# Design review: a nanobody against a Caballeronia DUF86 protein

The starting design was a 116-residue nanobody modelled against a largely helical face of a DUF86 domain-containing protein from Caballeronia.

Target sequence: MSRDALTLAEYVDHVLTAIGRIARYTAGLDEATFNGDELAQDAVIRNIEVIGEACRNICRYFPAFVVQHPEVPFQSAYEMRNVLSHGYHKIDFGIVWVTIREDIPALGKQFQLLADELKRVS

Starting nanobody: QLQLVESGGGLVQAGGSMRLSCAASGSNTIGPVGWHRQAPGKQRELVAAILLGSTYLDDSVKGRFTISRDNTKNTVYLQMNSLKVEDTAVYYCARAHEGNPGLDYWGQGTQVTVSS

A model of the two together, with the target as the first chain:
């Protein structure tokens, strides 16, 4: 019997893992080197998609948890993925760079607090 | 249904200032939003965006434009200072469509005309 959904803690862990991958994949880059590095660009975009999909699933399967945590931008994190591909799938890597330098680390701090909370109640 | 309404455009002399507003209805939060502009005969281009907590500005407007959000009004603002004739365009706010990144919610646009 296959399982179609994960636990809340597993979705939270997927977000943190993807955030960690972005940090490793872009370590030592600046905006200019990131803009010339198609492999790093693709890896970053893939992990932003993982974050967004996990956040969408948290909203879908654990709506009470989302209501309890209005400070965490679950839905906006999913929508953020879509903003990065504005204009018929054209990716703006200037926006992606701002995202990985500012928004992704901030989201990581929030999700670490969620992970710590889930460990205390389990 | 999400609806976006731009306002604040008009005629202004070069060097002047103007503030555009993008108000959202049909959603509890405005979320990530981009400001785009289209001058006659040119392609629509992204000018500014507000994301989760960060902002993006195109190089052509850095130092002159700022973007901000008022979550209590579900409104995003584009403050345009030191306007140039080159900034003349129809300005649109847009938000990506959930689940289909090829479709965006767009407002009707607001004309900004900068005269010399």
């Amino acid at each position: 019997m296959s399982r179609d959904a994960l636990t809340l803690a597993e979705y939270v862990d997927h977000v943190l893992t993807a955030i960690g991958r972005i940090a490793r994949y872009t370590a030592g880059l600046d905006e200019a080197t990131f803009n010339g590095d198609e492999l790093a660009q693709d890896a970053v975009i893939r992990n932003i998609e993982v974050i967004g999909e996990a956040c969408r699933n948290i909203c879908r399967y654990f709506p009470a948890f989302v209501v309890q945590h209005p400070e965490v931008p679950f839905q906006s994190a999913y929508e953020m993925r879509n903003v990065l591909s504005h204009g018929y799938h054209k990716i703006d890597f200037g926006i992606v760079w701002v995202t990985i330098r500012e928004d992704i680390p901030a989201l990581g701090k929030q999700f670490q607090l969620l992970a710590d909370e889930l460990k205390r109640v389990s | 249904q999400l609806q976006l309404v731009e306002s604040g455009g008009g005629l202004v002399q070069a060097g002047g200032s103007m503030r555009l507003s993008c108000a959202a209805s049909g959603s509890n939060t405005i979320g990530p939003v981009g400001w785009h502009r289209q001058a006659p005969g040119k392609q629509r281009e992204l000018v500014a965006a507000i994301l989760l907590g960060s902002t993006y500005l195109d190089d052509s407007v850095k130092g002159r434009f700022t973007i901000s959000r008022d979550n209590t009004k579900n409104t995003v603002y584009l403050q345009m200072n030191s306007l140039k004739v080159e900034d003349t365009a129809v300005y649109y706010c847009a938000r990506a469509h959930e689940g289909n990144p090829g479709l965006d919610y767009w407002g009707q646009g607001t004309q900004v005309t900068v005269s010399s």

All structures and binding changes were computed, and none was measured at the bench. Numbering is sequential along each chain and follows no antibody scheme.

The binder's CDR2 gathered around target Asp103, with Leu52 packing against it and Gly53 and Ser54 supplying hydrogen bonds. Binder Leu46, Leu51 and Tyr56 surrounded target Ile95. Pro32 of CDR1 and part of CDR3 lay along the target helix carrying Glu79 and Asn82.

## Round 1: Ser54→Asp

Binder Ser54 rested on target Glu102 and hydrogen-bonded to Asp103 through both backbone and side chain. By prediction, aspartate made the design a far looser binder than the start. No reliable pose emerged, plausibly because the new carboxylate faced two acidic residues.

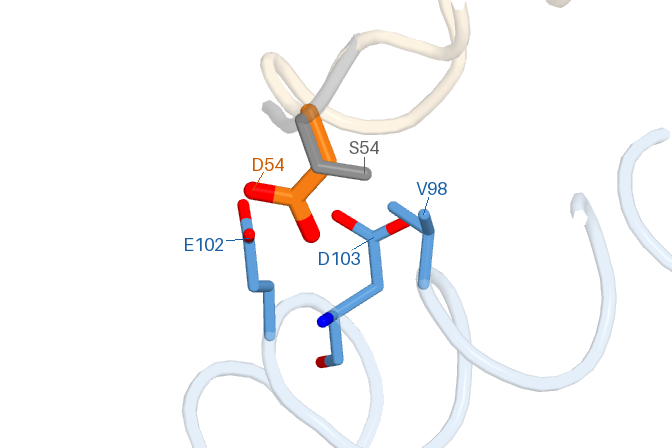
Ser54→Asp laid onto the earlier pose, with the old side chain gray, the new one orange, and target Val98, Glu102 and Asp103 blue. Each close-up shows one of several predicted models, with close polar atoms joined by dashes; some don't hold up in repeat predictions, and the text doesn't count them.

## Round 2: Gly102→Asp

Binder Gly102, in CDR3, only grazed target Tyr88. The mutation was predicted to leave binding about as tight, and the baseline stayed. The aspartate found no lasting partner. Elsewhere, binder Ala96 gained packing on target Glu79, while binder Asp58 approached the like-charged target Asp92.

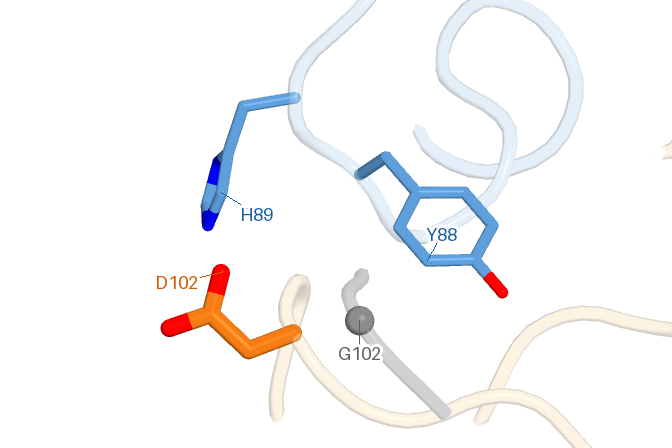
Gly102→Asp with target Tyr88 and His89.

## Round 3: Arg95→Lys/Leu103→Gly

In CDR3, binder Arg95 formed a salt bridge with target Glu79, while binder Leu103 had no consistent contact. When the pair was modelled, the complex was stabilized, and this became the baseline. The pose shifted, with Lys95 keeping the salt bridge and also packing on Glu79. Gly103 still lacked a partner but may have let the loop settle differently; neither mutation was tested alone.

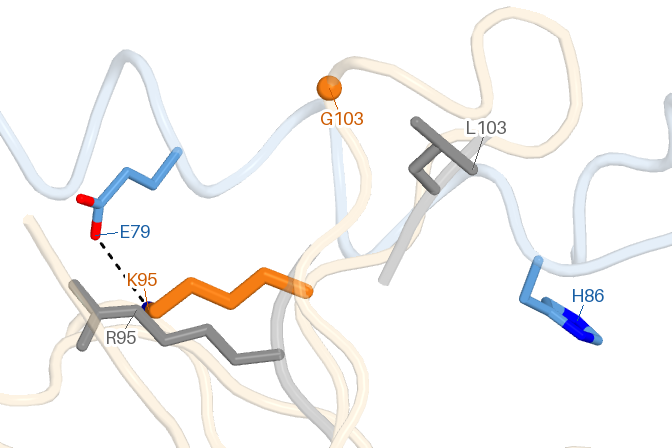
Arg95→Lys/Leu103→Gly with target Glu79 and His86.

## Round 4: Ser54→His

Binder Ser54 still touched target Glu102 and hydrogen-bonded to Asp103. Histidine gave a far looser predicted binder than the baseline, with no dependable pose. Since histidine is usually neutral, the result suggested that size or hydrogen-bond geometry mattered here, beyond any charge repulsion.

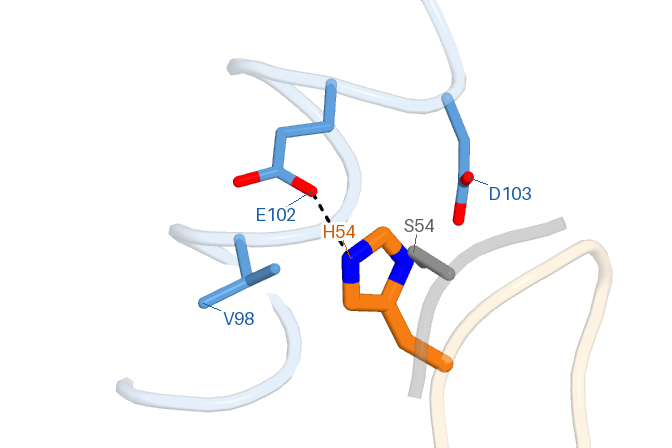
Ser54→His with target Val98, Glu102 and Asp103.

## Round 5: Pro32→Thr/His97→Thr

Binder Pro32 lay against target Ser76, Glu79 and Met80, and His97 in CDR3 brushed target Asn82 and Ser85. Together, the mutations were expected to leave the nanobody binding much less tightly. The pose moved, leaving Thr32 only skimming the helix and Thr97 grazing Asn82. Lost proline packing was a plausible cause, though the two effects could not be separated.

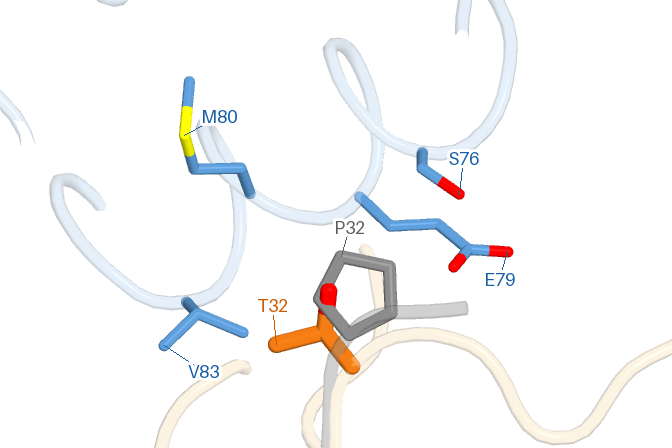
Pro32→Thr with target Ser76, Glu79, Met80 and Val83.

## Round 6: Glu98→Ser

Binder Glu98, in CDR3, had no steady partner in the baseline. Modelling serine there stabilized the complex, and the mutation was carried forward. Ser98 hydrogen-bonded to target Tyr78 and Asn82. The pose also shifted, so that target Tyr88 gained a hydrogen bond with the backbone of binder Gly34 and packing from framework His36 and Leu46. A small, neutral side chain probably allowed a better fit beside this acidic surface, with benefits beyond its own contacts.

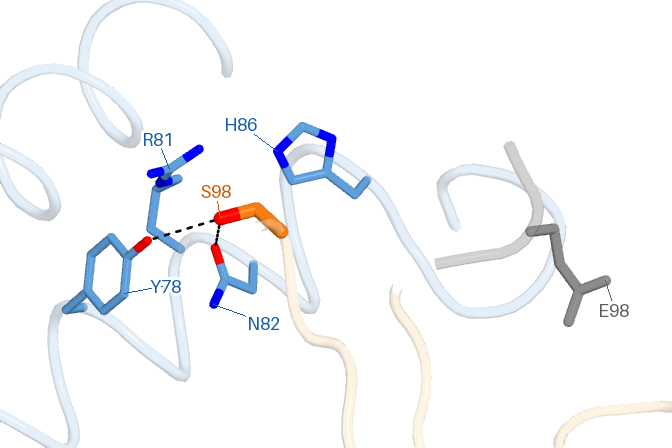
Glu98→Ser, with the old binder laid onto the new pose, beside target Tyr78, Arg81, Asn82 and His86.

## Round 7: Ser54→Arg/Ala96→Tyr

Binder Ser54 engaged target Glu102 and Asp103, while Ala96 in CDR3 sat against target Asn82 and Val83. The pair made the nanobody a far looser binder in the prediction, and no credible pose remained. Either large side chain may have crowded the interface, and any attraction between arginine and the target's acids evidently failed to compensate.

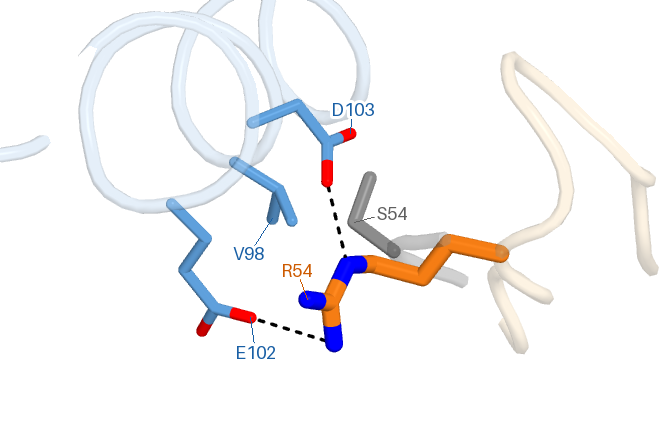
Ser54→Arg with target Val98, Glu102 and Asp103.

## Round 8: Leu51→Ile

Binder Leu51, in CDR2, leaned on target Ile95. Isoleucine was predicted to leave the nanobody binding more tightly, and it joined the baseline. Ile51 kept that contact and also reached target Met80, suggesting that branching nearer the backbone suited this hydrophobic patch. Binder Ser98 added packing on target Tyr78 but lost its bond to Asn82, and binder Leu52 came away from target Pro73.

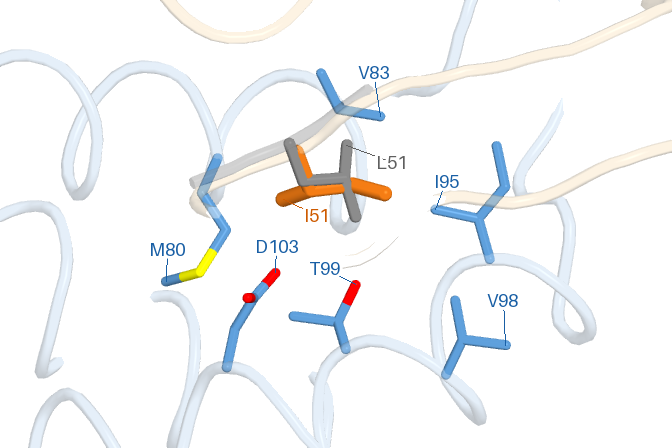
Leu51→Ile with target Met80, Val83, Ile95 and neighbouring residues.

## Round 9: Ile30→Lys/Leu52→Tyr

Ile30 in CDR1 lightly touched target Glu79. Binder Leu52 nestled among target Ser76, Met80 and Asp103, with a backbone hydrogen bond to the last. When both mutations were modelled, the complex was severely destabilized and had no trustworthy pose. Tyrosine may have been too bulky for that space, but the lysine could also have contributed.

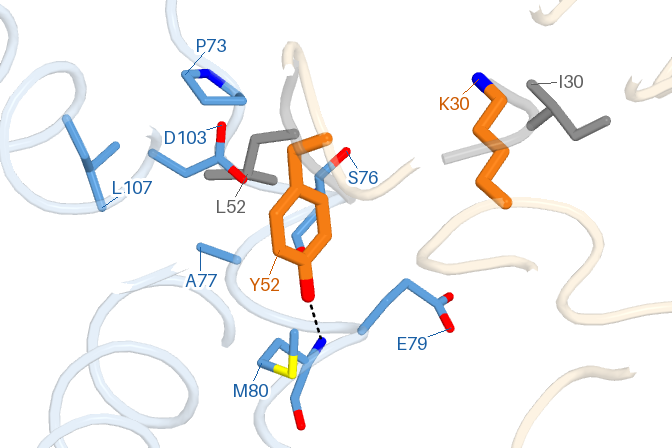
Ile30→Lys/Leu52→Tyr with target Ser76, Glu79, Met80, Asp103 and neighbouring residues.

## Round 10: Leu52→Ile

This mutation rebranched the binder side chain lying against target Ser76, Met80 and Asp103. The predicted binder was neither tighter nor looser, so leucine stayed. Ile52 retained the old contacts and added target Pro73 and Ala77, a wider reach that brought no evident advantage.

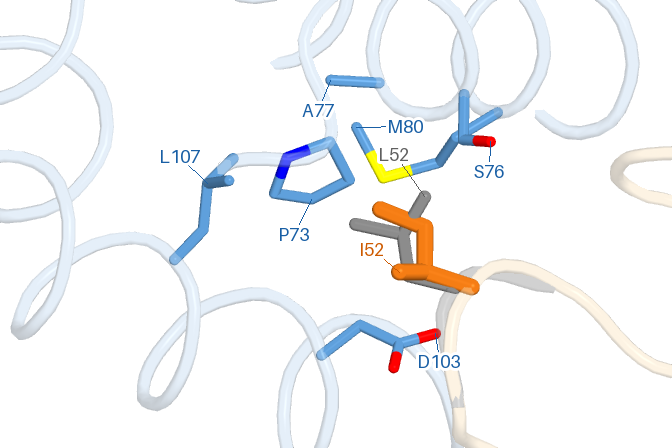
Leu52→Ile with target Pro73, Ser76, Ala77, Met80, Asp103 and Leu107.

## Round 11: Pro32→Ile

In the baseline, binder Pro32 rested on target Ser76 and Glu79. Isoleucine was expected to leave the nanobody binding less tightly. It reached target Met80 and made a backbone hydrogen bond to Glu79, but binder Ser98 lost its bond to target Tyr78. Proline's rigid ring may have helped position the loops in a way that extra local contacts could not replace.

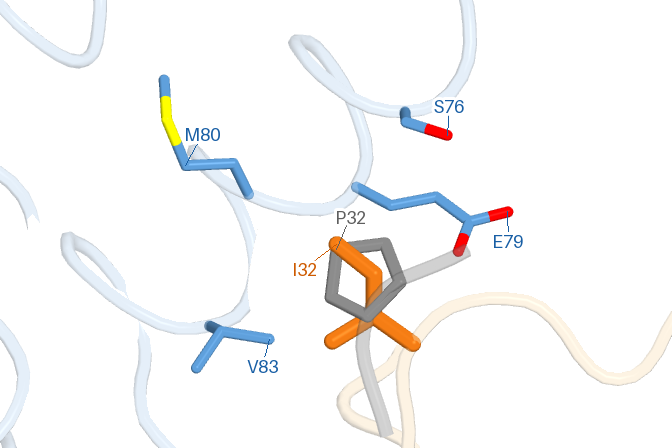
Pro32→Ile with target Ser76, Glu79, Met80 and Val83.

## Round 12: Ser98→Arg

Binder Ser98 packed against target Tyr78 and hydrogen-bonded to it. With arginine modelled in its place, the complex was destabilized. Arg98 instead met target Arg81, through packing and a backbone hydrogen bond. Bringing two positive charges together and giving up Tyr78 probably outweighed those gains.

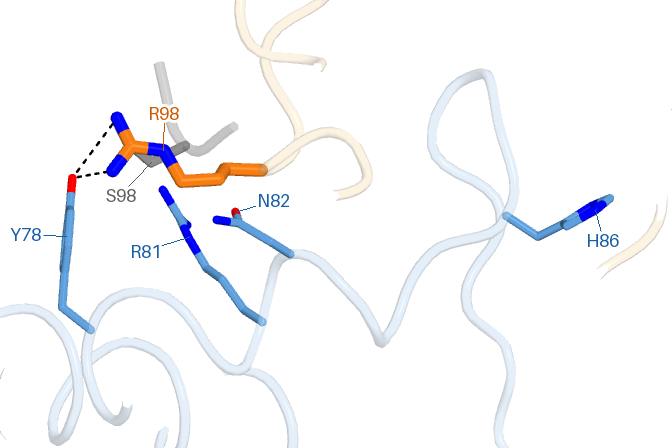
Ser98→Arg with target Tyr78, Arg81, Asn82 and His86.

## Round 13: Gly53→Lys

Binder Gly53 hydrogen-bonded to target Asp103 through its backbone. Lysine made predicted binding neither tighter nor looser and was not kept. The backbone bond persisted and no salt bridge appeared, suggesting that the main chain did the work here.

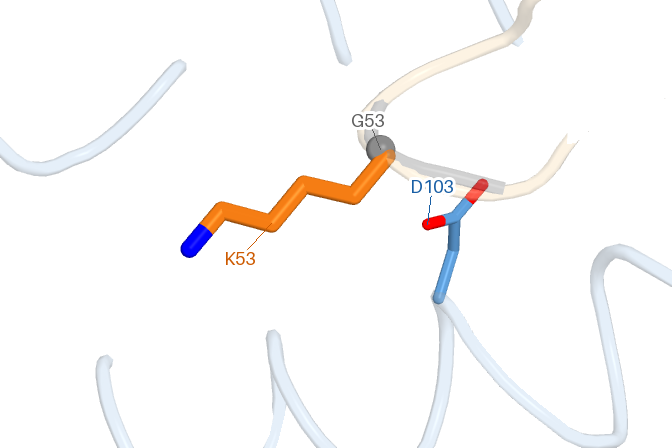
Gly53→Lys with target Asp103.

## Round 14: Ser54→His/His97→Thr

Binder Ser54 retained its contacts with target Glu102 and Asp103, while binder His97 just reached target Asn82 and His86. The pair was computed to leave binding far weaker, with no convincing pose. Ser54→His alone had done likewise on an earlier baseline and was probably sufficient; the effect of Thr97 remained unknown.

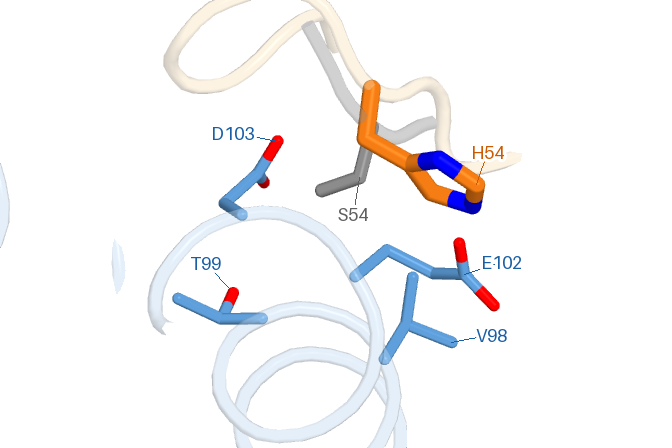
Ser54→His with target Val98, Thr99, Glu102 and Asp103.

## Round 15: Thr55→Val

Binder Thr55, in CDR2, made glancing contact with target Val98. When valine was modelled, the complex was essentially unaffected, and threonine stayed. Val55 only brushed target Val98 and Glu102, so the hydroxyl seemed to matter little at this edge of the interface.

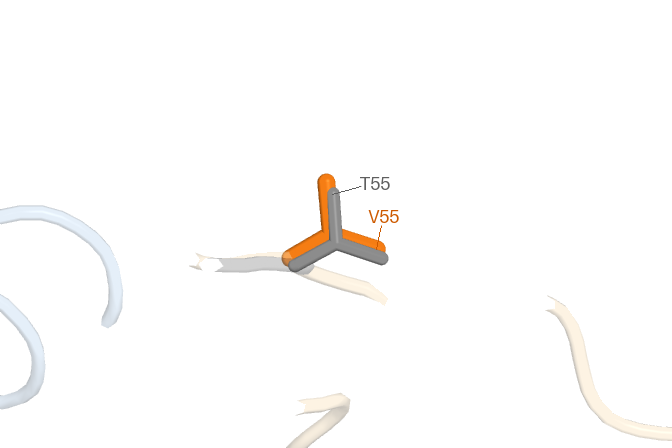
Thr55→Val, with no target residue close enough to be drawn.

## Round 16: Leu52→Val

Valine shortened the binder side chain facing target Ser76, Met80 and Asp103. It gave a looser predicted binder than the baseline. Val52 kept those partners and the backbone bond and added target Pro73, so the contacts did not explain the loss. It may have filled the space less completely than leucine or isoleucine.

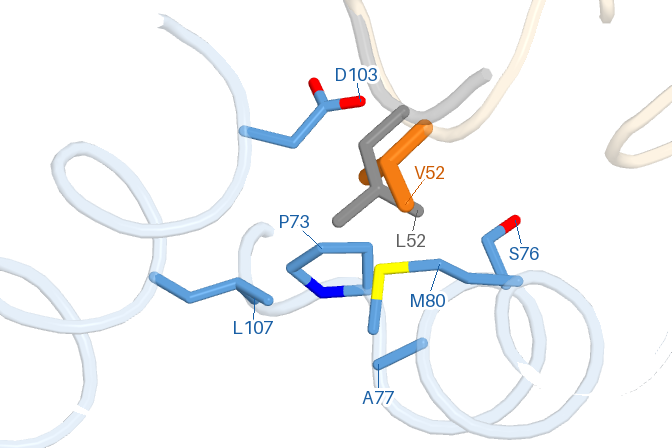
Leu52→Val with target Pro73, Ser76, Ala77, Met80, Asp103 and Leu107.

## The final design and the target's preferences

The best design came from round 8 and carried Leu51→Ile/Arg95→Lys/Glu98→Ser/Leu103→Gly. It was predicted to bind far more tightly than the start, through a confidently modelled interface.

Final nanobody: QLQLVESGGGLVQAGGSMRLSCAASGSNTIGPVGWHRQAPGKQRELVAAIILGSTYLDDSVKGRFTISRDNTKNTVYLQMNSLKVEDTAVYYCAKAHSGNPGGDYWGQGTQVTVSS

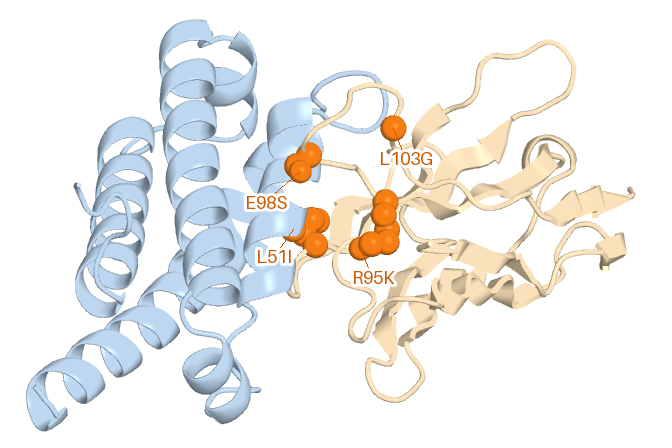
The final complex, with the target pale blue, the binder pale orange and side chains that differ from the start as orange spheres.

The predictions favored a CDR2 whose backbone at positions 52 to 54 hydrogen-bonded to target Asp103, reinforced by the small hydroxyl side chain of Ser54. Over the hydrophobic patch at target Met80 and Ile95, they preferred isoleucine at binder position 51 and leucine or isoleucine at 52. Along the target helix, they favored binder Pro32, a small, neutral Ser98 beside target Tyr78, and Lys95 opposite target Glu79, though that lysine was only tested with binder Gly103. Binder Gly34, His36, Leu46, Ala94, Ala96 and Trp106 extended the interface around target Tyr88.

The predictions disfavored acidic or bulky replacements at binder position 54, valine at 52, long charged side chains at 98 and loss of the proline at 32. Tyrosine at 52 or 96 was suspect, but only from paired mutations. Binder positions 53, 55 and 102 each tolerated the one substitution tried, without predicted gain.